# Changes to an antibody Fv against a cyanovirin-N domain protein

The target is a cyanovirin-N domain-containing protein from Rhizoctonia solani: MPDLRSFDTCQNMRIKQYNWLVATTTTHSGQEAESEIDLNEFIGMGGVKAYWGGRNLSLFSTHLRMDGTVLQFTMVKMSGPKYDPIIEYEDGSINLKEHIWVDHEGKLVYVS

The starting Fv, with its heavy and light chains each numbered sequentially: VH: QVQLVQSGAEVKKPGASVKVSCKASGYTFSYYDYSWVRQAPGQGLEWMGVINPRGITRYAQKLQGRVTMTTDTSTSTAYMELRSLRSDDTAVYYCARVYDYALDVWGQGTTVTVSS VL: DIQMTQSPSSLSASVGDRVTITCRASEDIIFPLSWYQQKPGKAPKLLIYATDELETGVPSRFSGSGSGTDFTLTISSLQPEDFATYYCQQFFGDLTFGQGTKLEIK

In silico complex, binder last:
Amino acid sequence: MPDLRSFDTCQNMRIKQYNWLVATTTTHSGQEAESEIDLNEFIGMGGVKAYWGGRNLSLFSTHLRMDGTVLQFTMVKMSGPKYDPIIEYEDGSINLKEHIWVDHEGKLVYVS
Amino acid sequence: QVQLVQSGAEVKKPGASVKVSCKASGYTFSYYDYSWVRQAPGQGLEWMGVINPRGITRYAQKLQGRVTMTTDTSTSTAYMELRSLRSDDTAVYYCARVYDYALDVWGQGTTVTVSS
Amino acid sequence: DIQMTQSPSSLSASVGDRVTITCRASEDIIFPLSWYQQKPGKAPKLLIYATDELETGVPSRFSGSGSGTDFTLTISSLQPEDFATYYCQQFFGDLTFGQGTKLEIK
Repeated sequence: MPDLRSFDTCQNMRIKQYNWLVATTTTHSGQEAESEIDLNEFIGMGGVKAYWGGRNLSLFSTHLRMDGTVLQFTMVKMSGPKYDPIIEYEDGSINLKEHIWVDHEGKLVYVS
Repeated sequence: QVQLVQSGAEVKKPGASVKVSCKASGYTFSYYDYSWVRQAPGQGLEWMGVINPRGITRYAQKLQGRVTMTTDTSTSTAYMELRSLRSDDTAVYYCARVYDYALDVWGQGTTVTVSS
Repeated sequence: DIQMTQSPSSLSASVGDRVTITCRASEDIIFPLSWYQQKPGKAPKLLIYATDELETGVPSRFSGSGSGTDFTLTISSLQPEDFATYYCQQFFGDLTFGQGTKLEIK
């Protein structure tokens, strides 16, 4: 992968406004930068699991938060009668280093 | 028993706005997301956007900047407002409840006609 | 956006025929696909969700199948009330419908 560095190289990874990943990155020259990327553009939900290549993760989940490179979130799970369901909350996670990288200019990028 | 009932037909001039209501009954409104879909005469279904119980929205890219979706849980009602109307906005507008990534309950539709 | 292309755009068939309508996604859909029936002047009605699950009250002659990019709706023995337009829909990306398939009864 030309000029891409691992998301592991970032610091201060956090979530803003439910769907924006924000991190302190470095440029190729070593200067610090702040970069943000909209997770709703490339992570979707299906059932109780997050998937790369979909959209709108935060529409179907809540409490998005970072633990190192791992995104953690809470899913709403419905069971029982369709018209009067039981509502449950389950935690899920997806490791953002699988597809989030840092480019030459210190920008967070999604690579499929 | 489970139903979505929409506000009545609207006739508007170009440049105006329209706000369509969608009242839910027979279930707990705040458990679900609500999607809006429109259909121009003789055409297929076009997704407009979605709103979840927390007020998080996603709009179709074509409509970004012209559409606003809201909910009022105290009245179990979803709303869609489309601004800066053009003649090609003439369509039937549907609200629908989202369940398991599908649209399982639909309103009866609201015809919006935009003409000079 | 994930685009959904249905085939055919229209077809005519006789009562009792087996009818197959296909839907192809422009990218792999990790999450299942839905099918809708719409009769003239009416709102669409959900038939199939999660690729192959029948919605409540839908006759067993309807079935769905598929994975990845290719999905089918099958009517095993066509009835007169099945005259309608059929749409597929995905919500893995931003929600999109197929362009529709108009089924006419001969």

Every structure here, and every verdict on whether a change helps, harms or preserves binding, is computed rather than measured.

## Heavy G26L

We begin in CDR-H1, where heavy Gly26 grazes the target's Tyr83. With leucine there, the predicted effect is neutral. The added side chain finds no lasting partner on the target, so the starting design remains our parent sequence, the best so far and the basis for the next mutant.

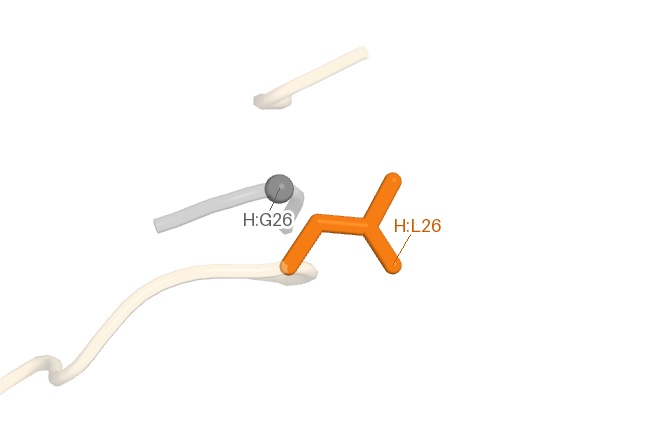
Heavy G26L, with the old residue gray and the new one orange; target residues, blue in close-ups, are too distant to appear here. Here and below, any dashes link polar atoms that lie close in one sampled model; the text goes by what most predictions agree on, which may be fewer bonds.

## Light F31Y

Light Phe31, in CDR-L1, rests against the target's Gly46, and tyrosine adds a hydroxyl to its ring. This mutant is a better predicted binder and becomes the parent sequence. Light Tyr31 lies against both Gly46 and Gly47 of the target. Glycines leave the backbone accessible, which may suit a side chain with a polar tip.

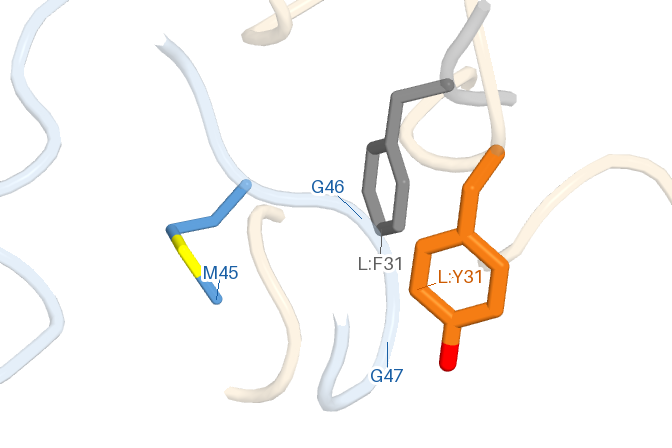
Light F31Y beside target Met45, Gly46 and Gly47.

## Heavy V50A and light D94G

Now we shorten two side chains. Heavy Val50, in CDR-H2, touches target Leu59, while light Asp94, in CDR-L3, forms a salt bridge with target Arg55 and a hydrogen bond with Asn56. The predicted effect is strongly negative, and no reliable complex emerges. The loss of hydrophobic contact, of polar pairing, or of both could be responsible.

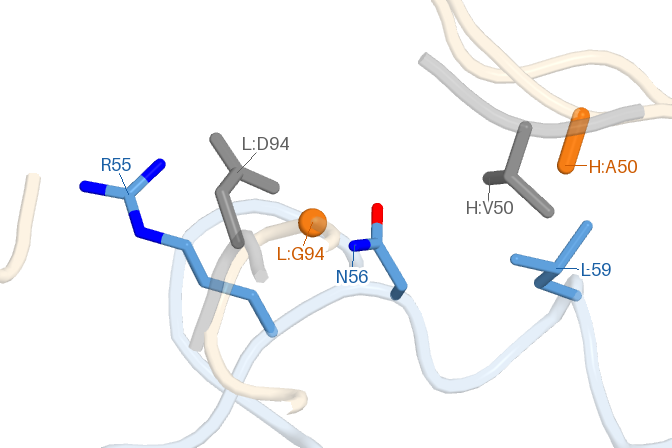
Light D94G and heavy V50A with target Arg55, Asn56 and Leu59.

## Heavy I56E and light G93D

Here acidic residues replace heavy Ile56, which sits against target Tyr18, and light Gly93, which brushes target Arg55 and Asn56. The mutant underperforms badly in silico and cannot be placed on the target with confidence. A charge may be unwelcome beside Tyr18, or CDR-L3 may need glycine's flexibility, but we cannot separate the two changes.

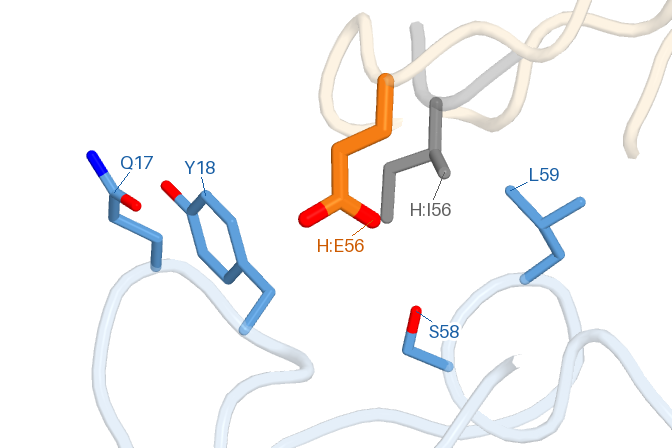
Heavy I56E near target Gln17, Tyr18, Ser58 and Leu59.

## Heavy R58Y

Heavy Arg58, in CDR-H2, has mixed company on the target: a salt bridge to Glu41, contact with Asn56, and the like charge of Arg55 nearby. Tyrosine here gives a far poorer predicted binder. There is no trustworthy arrangement to inspect, but the salt bridge is plausibly worth more than any relief from repulsion.

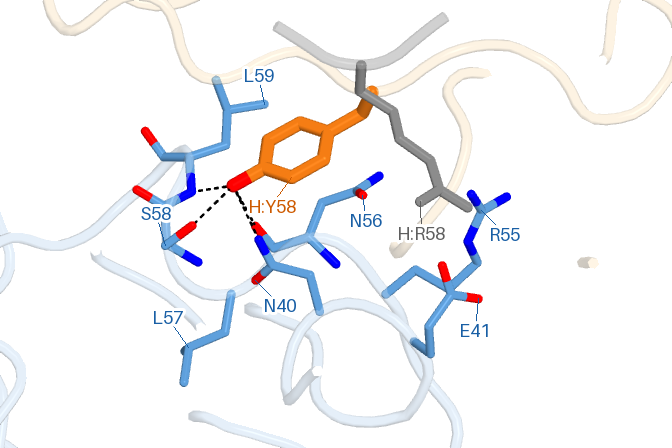
Heavy R58Y among target residues including Glu41, Arg55 and Asn56.

## Heavy Y27F and light F91I

This mutant removes the hydroxyl of heavy Tyr27, which just reaches target Tyr83, and puts isoleucine at light Phe91, the CDR-L3 ring that meets target Phe60. The predicted effect is sharply negative, and the binding geometry becomes uncertain. We might suspect the lost ring-to-ring contact, which a branched side chain would struggle to copy, although neither change is tested alone.

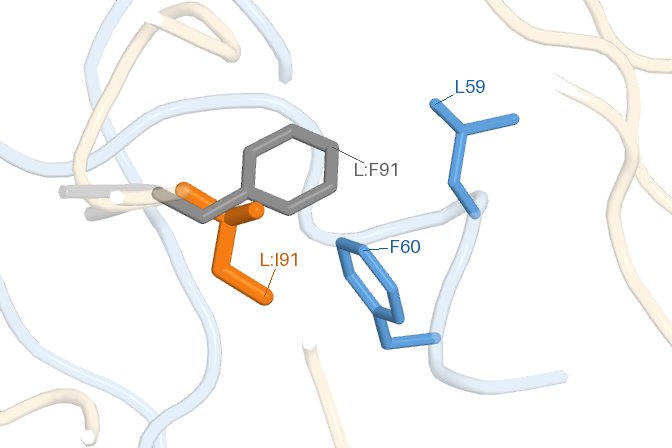
Light F91I next to target Leu59 and Phe60.

## Light E27D

Light Glu27, in CDR-L1, makes only glancing contact with target Gly53. Aspartate keeps the charge on a shorter side chain, and it performs about as well as the parent sequence in silico. It has no persistent target contact, which suggests there is little to lose here. We keep the glutamate.

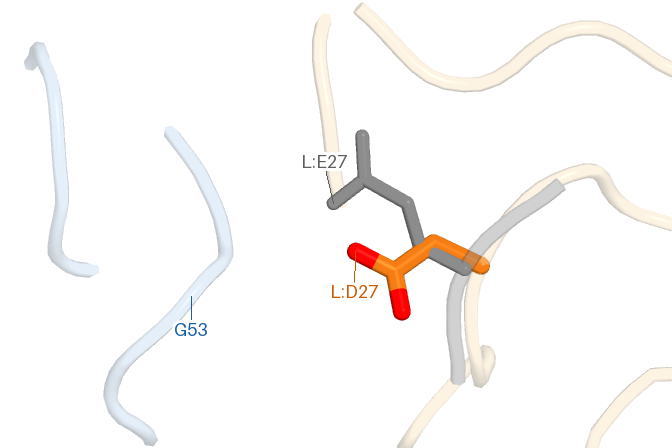
Light E27D near target Gly53.

## Light F92H

Light Phe92, in CDR-L3, lies across target Tyr51, Gly53 and Gly54, and its backbone hydrogen-bonds to that of Arg55. With histidine, we get a much poorer predicted binder.

The new ring still meets Gly54 and gains a hydrogen bond to the Gly53 backbone, but the Tyr51 contact and the Arg55 bond are gone. The heavy chain feels it too: its Asn52 switches its hydrogen bond from target Leu59 to Ser58, and its Tyr101 leaves target Met45. The larger, less polar phenyl ring probably helps seat the whole Fv.

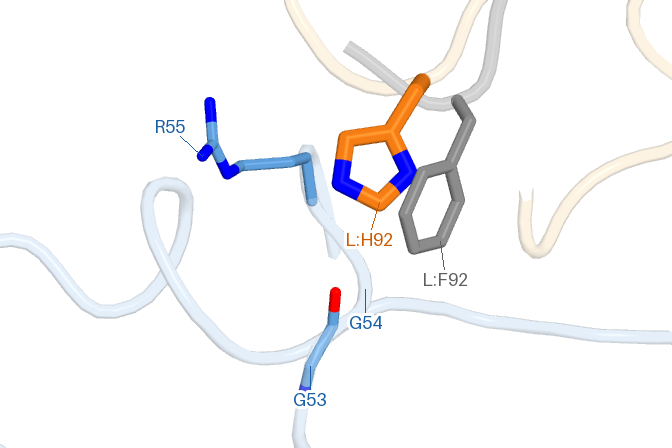
Light F92H with target Gly53, Gly54 and Arg55, the old binder superimposed on the new pose.

## Light Y31E

We return to light Tyr31, lying against target Gly46 and Gly47, and substitute glutamate. The predicted effect is neutral, so tyrosine stays. Glutamate only skims the glycines, and elsewhere heavy Asp104 loses its packing against target Lys82. Close contact with Gly47 therefore cannot fully explain the earlier gain over phenylalanine. The polar tip that tyrosine and glutamate share may matter more.

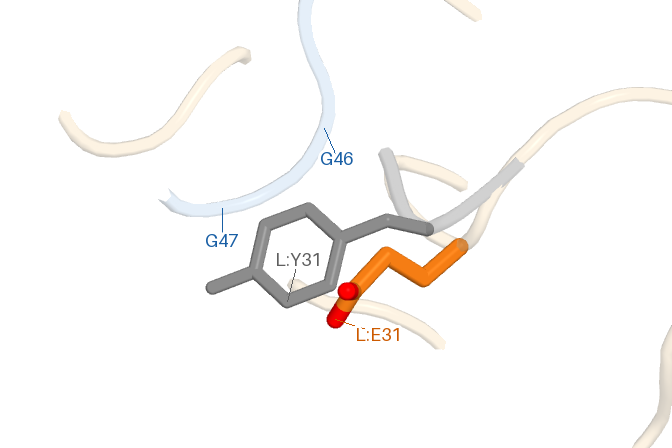
Light Y31E beside target Gly46 and Gly47.

## Heavy G26D

Heavy Gly26, at the fringe of target Tyr83, now becomes aspartate. The mutant is a comparable predicted binder and is not carried forward. Like leucine, aspartate makes no stable contact with the target, so its charge probably stays in solvent.

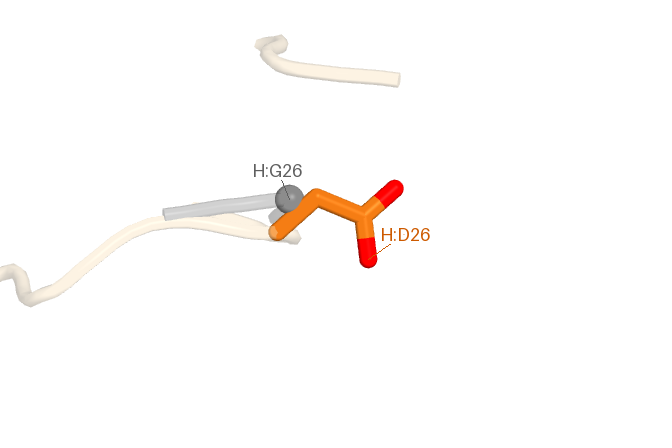
Heavy G26D, with no target residue near enough to be drawn.

## Heavy G26E and light G93N

Two glycines gain side chains: heavy Gly26, loosely touching target Tyr83, and light Gly93, loosely touching target Arg55 and Asn56. Together the changes have a large negative predicted effect.

Heavy Glu26 finds no steady partner, while light Asn93 presses against Arg55, and heavy Asn52 and Ile56 pick up contacts with target Ser58. These added contacts do not explain the decline. Since aspartate is tolerated at heavy position 26, suspicion falls on light position 93, where glycine may permit a particular loop shape, but that remains an inference.

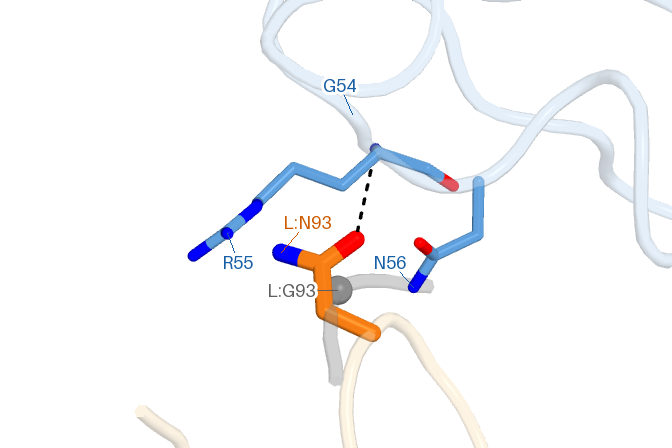
Light G93N with target Gly54, Arg55 and Asn56.

## Heavy Y27D

Next, aspartate replaces heavy Tyr27, a CDR-H1 residue in faint contact with target Tyr83. In silico, it is roughly level with the parent sequence, which we retain. The aspartate only grazes target Lys82. Heavy Tyr31 gains contact with target Met78, while heavy Val2 and Asp104 lose their packing against target Tyr83 and Lys82, respectively. These shifts may offset one another.

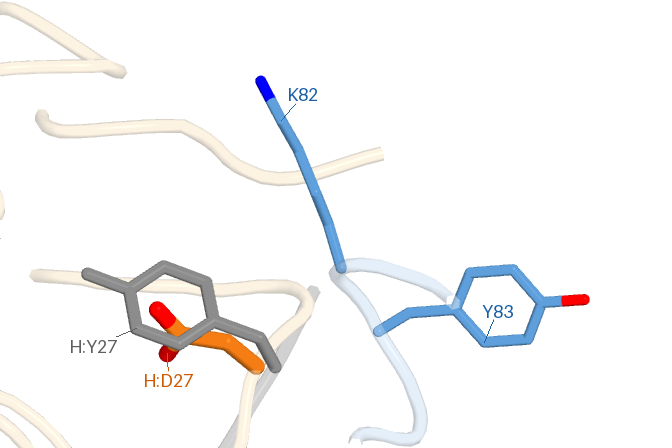
Heavy Y27D near target Lys82 and Tyr83.

## Heavy D33F

Heavy Asp33, also in CDR-H1, scarcely reaches the target's hydrophobic Leu59 and Phe60. Changing it to phenylalanine leaves predicted binding about the same, and the parent sequence stands. The ring does settle against both residues, and heavy Arg58 gains a hydrogen bond to target Asn56, though heavy Val2 loses target Tyr83. Covering this patch is apparently not enough by itself.

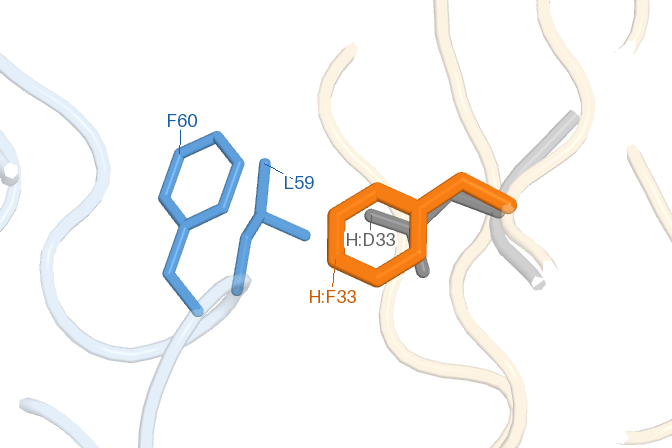
Heavy D33F beside target Leu59 and Phe60.

## Heavy Y99T

In CDR-H3, heavy Tyr99 leans on target Met78 and Lys82. The threonine mutant underperforms by a wide margin in silico and yields no dependable model of the complex. Methionine and the hydrocarbon stem of lysine both suit an aromatic face, and threonine is probably too small to stand in for one.

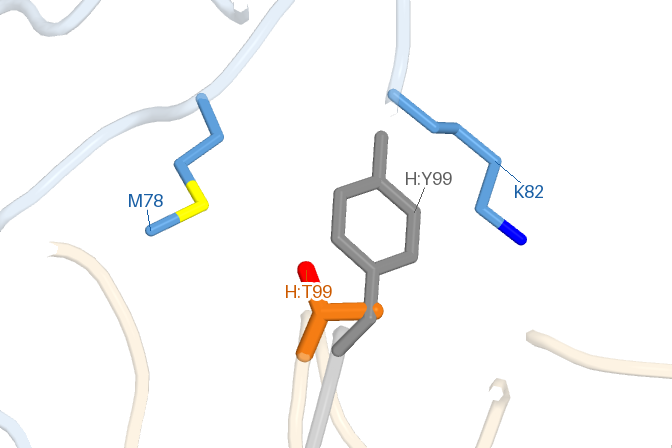
Heavy Y99T with target Met78 and Lys82, the mutant superimposed on the earlier design's pose.

## Heavy Y31I and heavy Y99K

Isoleucine now replaces heavy Tyr31, which contacts target Ile87, and lysine replaces heavy Tyr99 beside target Met78 and Lys82. The result is a far poorer predicted binder, with no well-defined position on the target. The new lysine could repel Lys82, and the threonine mutant already suggests that this ring matters. The share due to heavy Y31I is unknown.

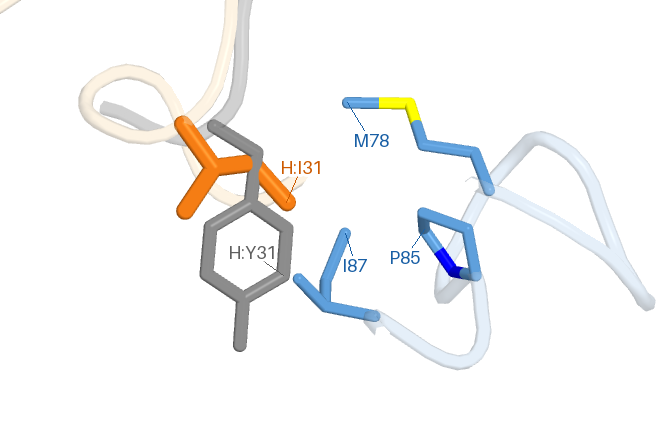
Heavy Y31I with target Met78, Pro85 and Ile87, the mutant overlaid on the earlier design's pose.

## Heavy G26F and heavy D33I

Both changes add hydrophobic side chains to CDR-H1, where heavy Gly26 brushes target Tyr83 and heavy Asp33 brushes target Leu59 and Phe60. The mutant outperforms the parent sequence in silico, and both changes are carried forward.

Heavy Phe26 rests against Tyr83, a contact that leucine, aspartate and glutamate do not establish, and heavy Ile33 meets Phe60. An aromatic partner may suit Tyr83, and isoleucine may fit beside Phe60 more comfortably than aspartate or phenylalanine. With neither change isolated, the credit belongs to the pair.

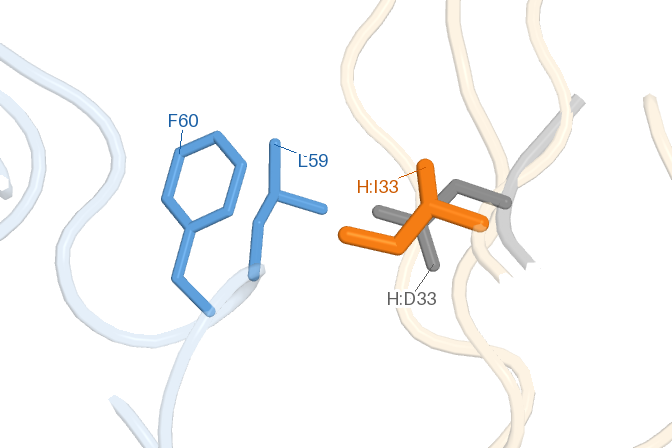
Heavy D33I beside target Leu59 and Phe60.

## Heavy Y101R

Heavy Tyr101, in CDR-H3, nestles among target Met45, Gly46, Gly47 and Phe60, and hydrogen-bonds to the Gly47 backbone. The predicted effect of arginine is strongly negative. It keeps Phe60 and bonds to the Met45 backbone, but gives up the glycines. Light Phe92 also loses its contact with target Gly44 and its backbone bond to Arg55. A flexible, charged side chain seems a poor substitute for a flat ring on this surface.

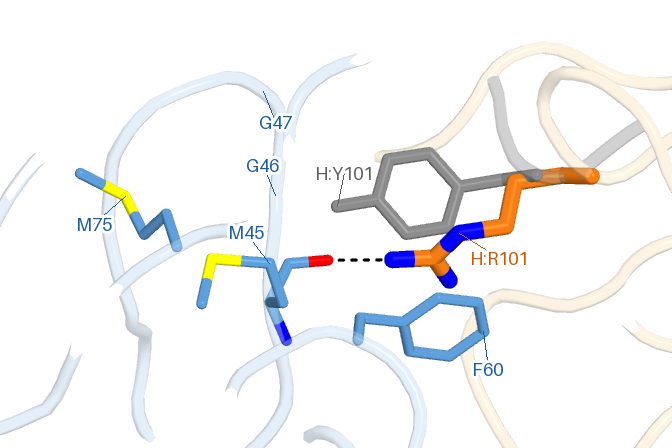
Heavy Y101R among target Met45, Gly46, Gly47, Phe60 and Met75.

## Light F31Y, heavy G26F and heavy D33I together

The best design overall carries these three changes. It is a better predicted binder than the start, and its interface is modelled with confidence.

Its sequence is: VH: QVQLVQSGAEVKKPGASVKVSCKASFYTFSYYIYSWVRQAPGQGLEWMGVINPRGITRYAQKLQGRVTMTTDTSTSTAYMELRSLRSDDTAVYYCARVYDYALDVWGQGTTVTVSS VL: DIQMTQSPSSLSASVGDRVTITCRASEDIIYPLSWYQQKPGKAPKLLIYATDELETGVPSRFSGSGSGTDFTLTISSLQPEDFATYYCQQFFGDLTFGQGTKLEIK

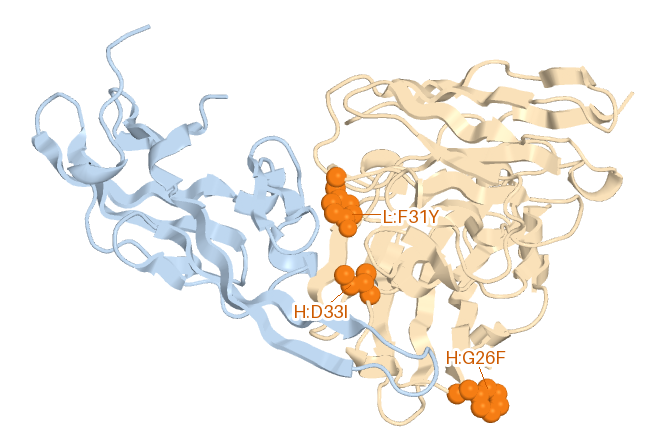
The final complex, with the target pale blue, the binder pale orange and the side chains that differ from the start as orange spheres.

So what does this target want? The predictions favor aromatic rings on its hydrophobic and glycine-rich surfaces: heavy Tyr99 on target Met78, heavy Tyr101 between target Met45 to Gly47 and Phe60, and light Phe92 across target Tyr51, Gly53 and Gly54. They also favor the positive charge of heavy Arg58 opposite target Glu41. At each of these positions, the one replacement tested alone sharply lowers predicted binding.

Paired changes give less direct support for keeping hydrophobic heavy Val50 and Ile56 near target Leu59 and Tyr18, aromatic light Phe91 on target Phe60, acidic light Asp94 opposite target Arg55, and glycine at light position 93.

The predicted gains come at more tolerant sites. Light position 31 does well with tyrosine and about equally with glutamate, while phenylalanine at heavy 26 and isoleucine at heavy 33 help as a pair. The predictions argue against trading the central rings for smaller or charged side chains, breaking the salt bridges to target Glu41 and Arg55, or taking a new contact as sufficient evidence of improvement.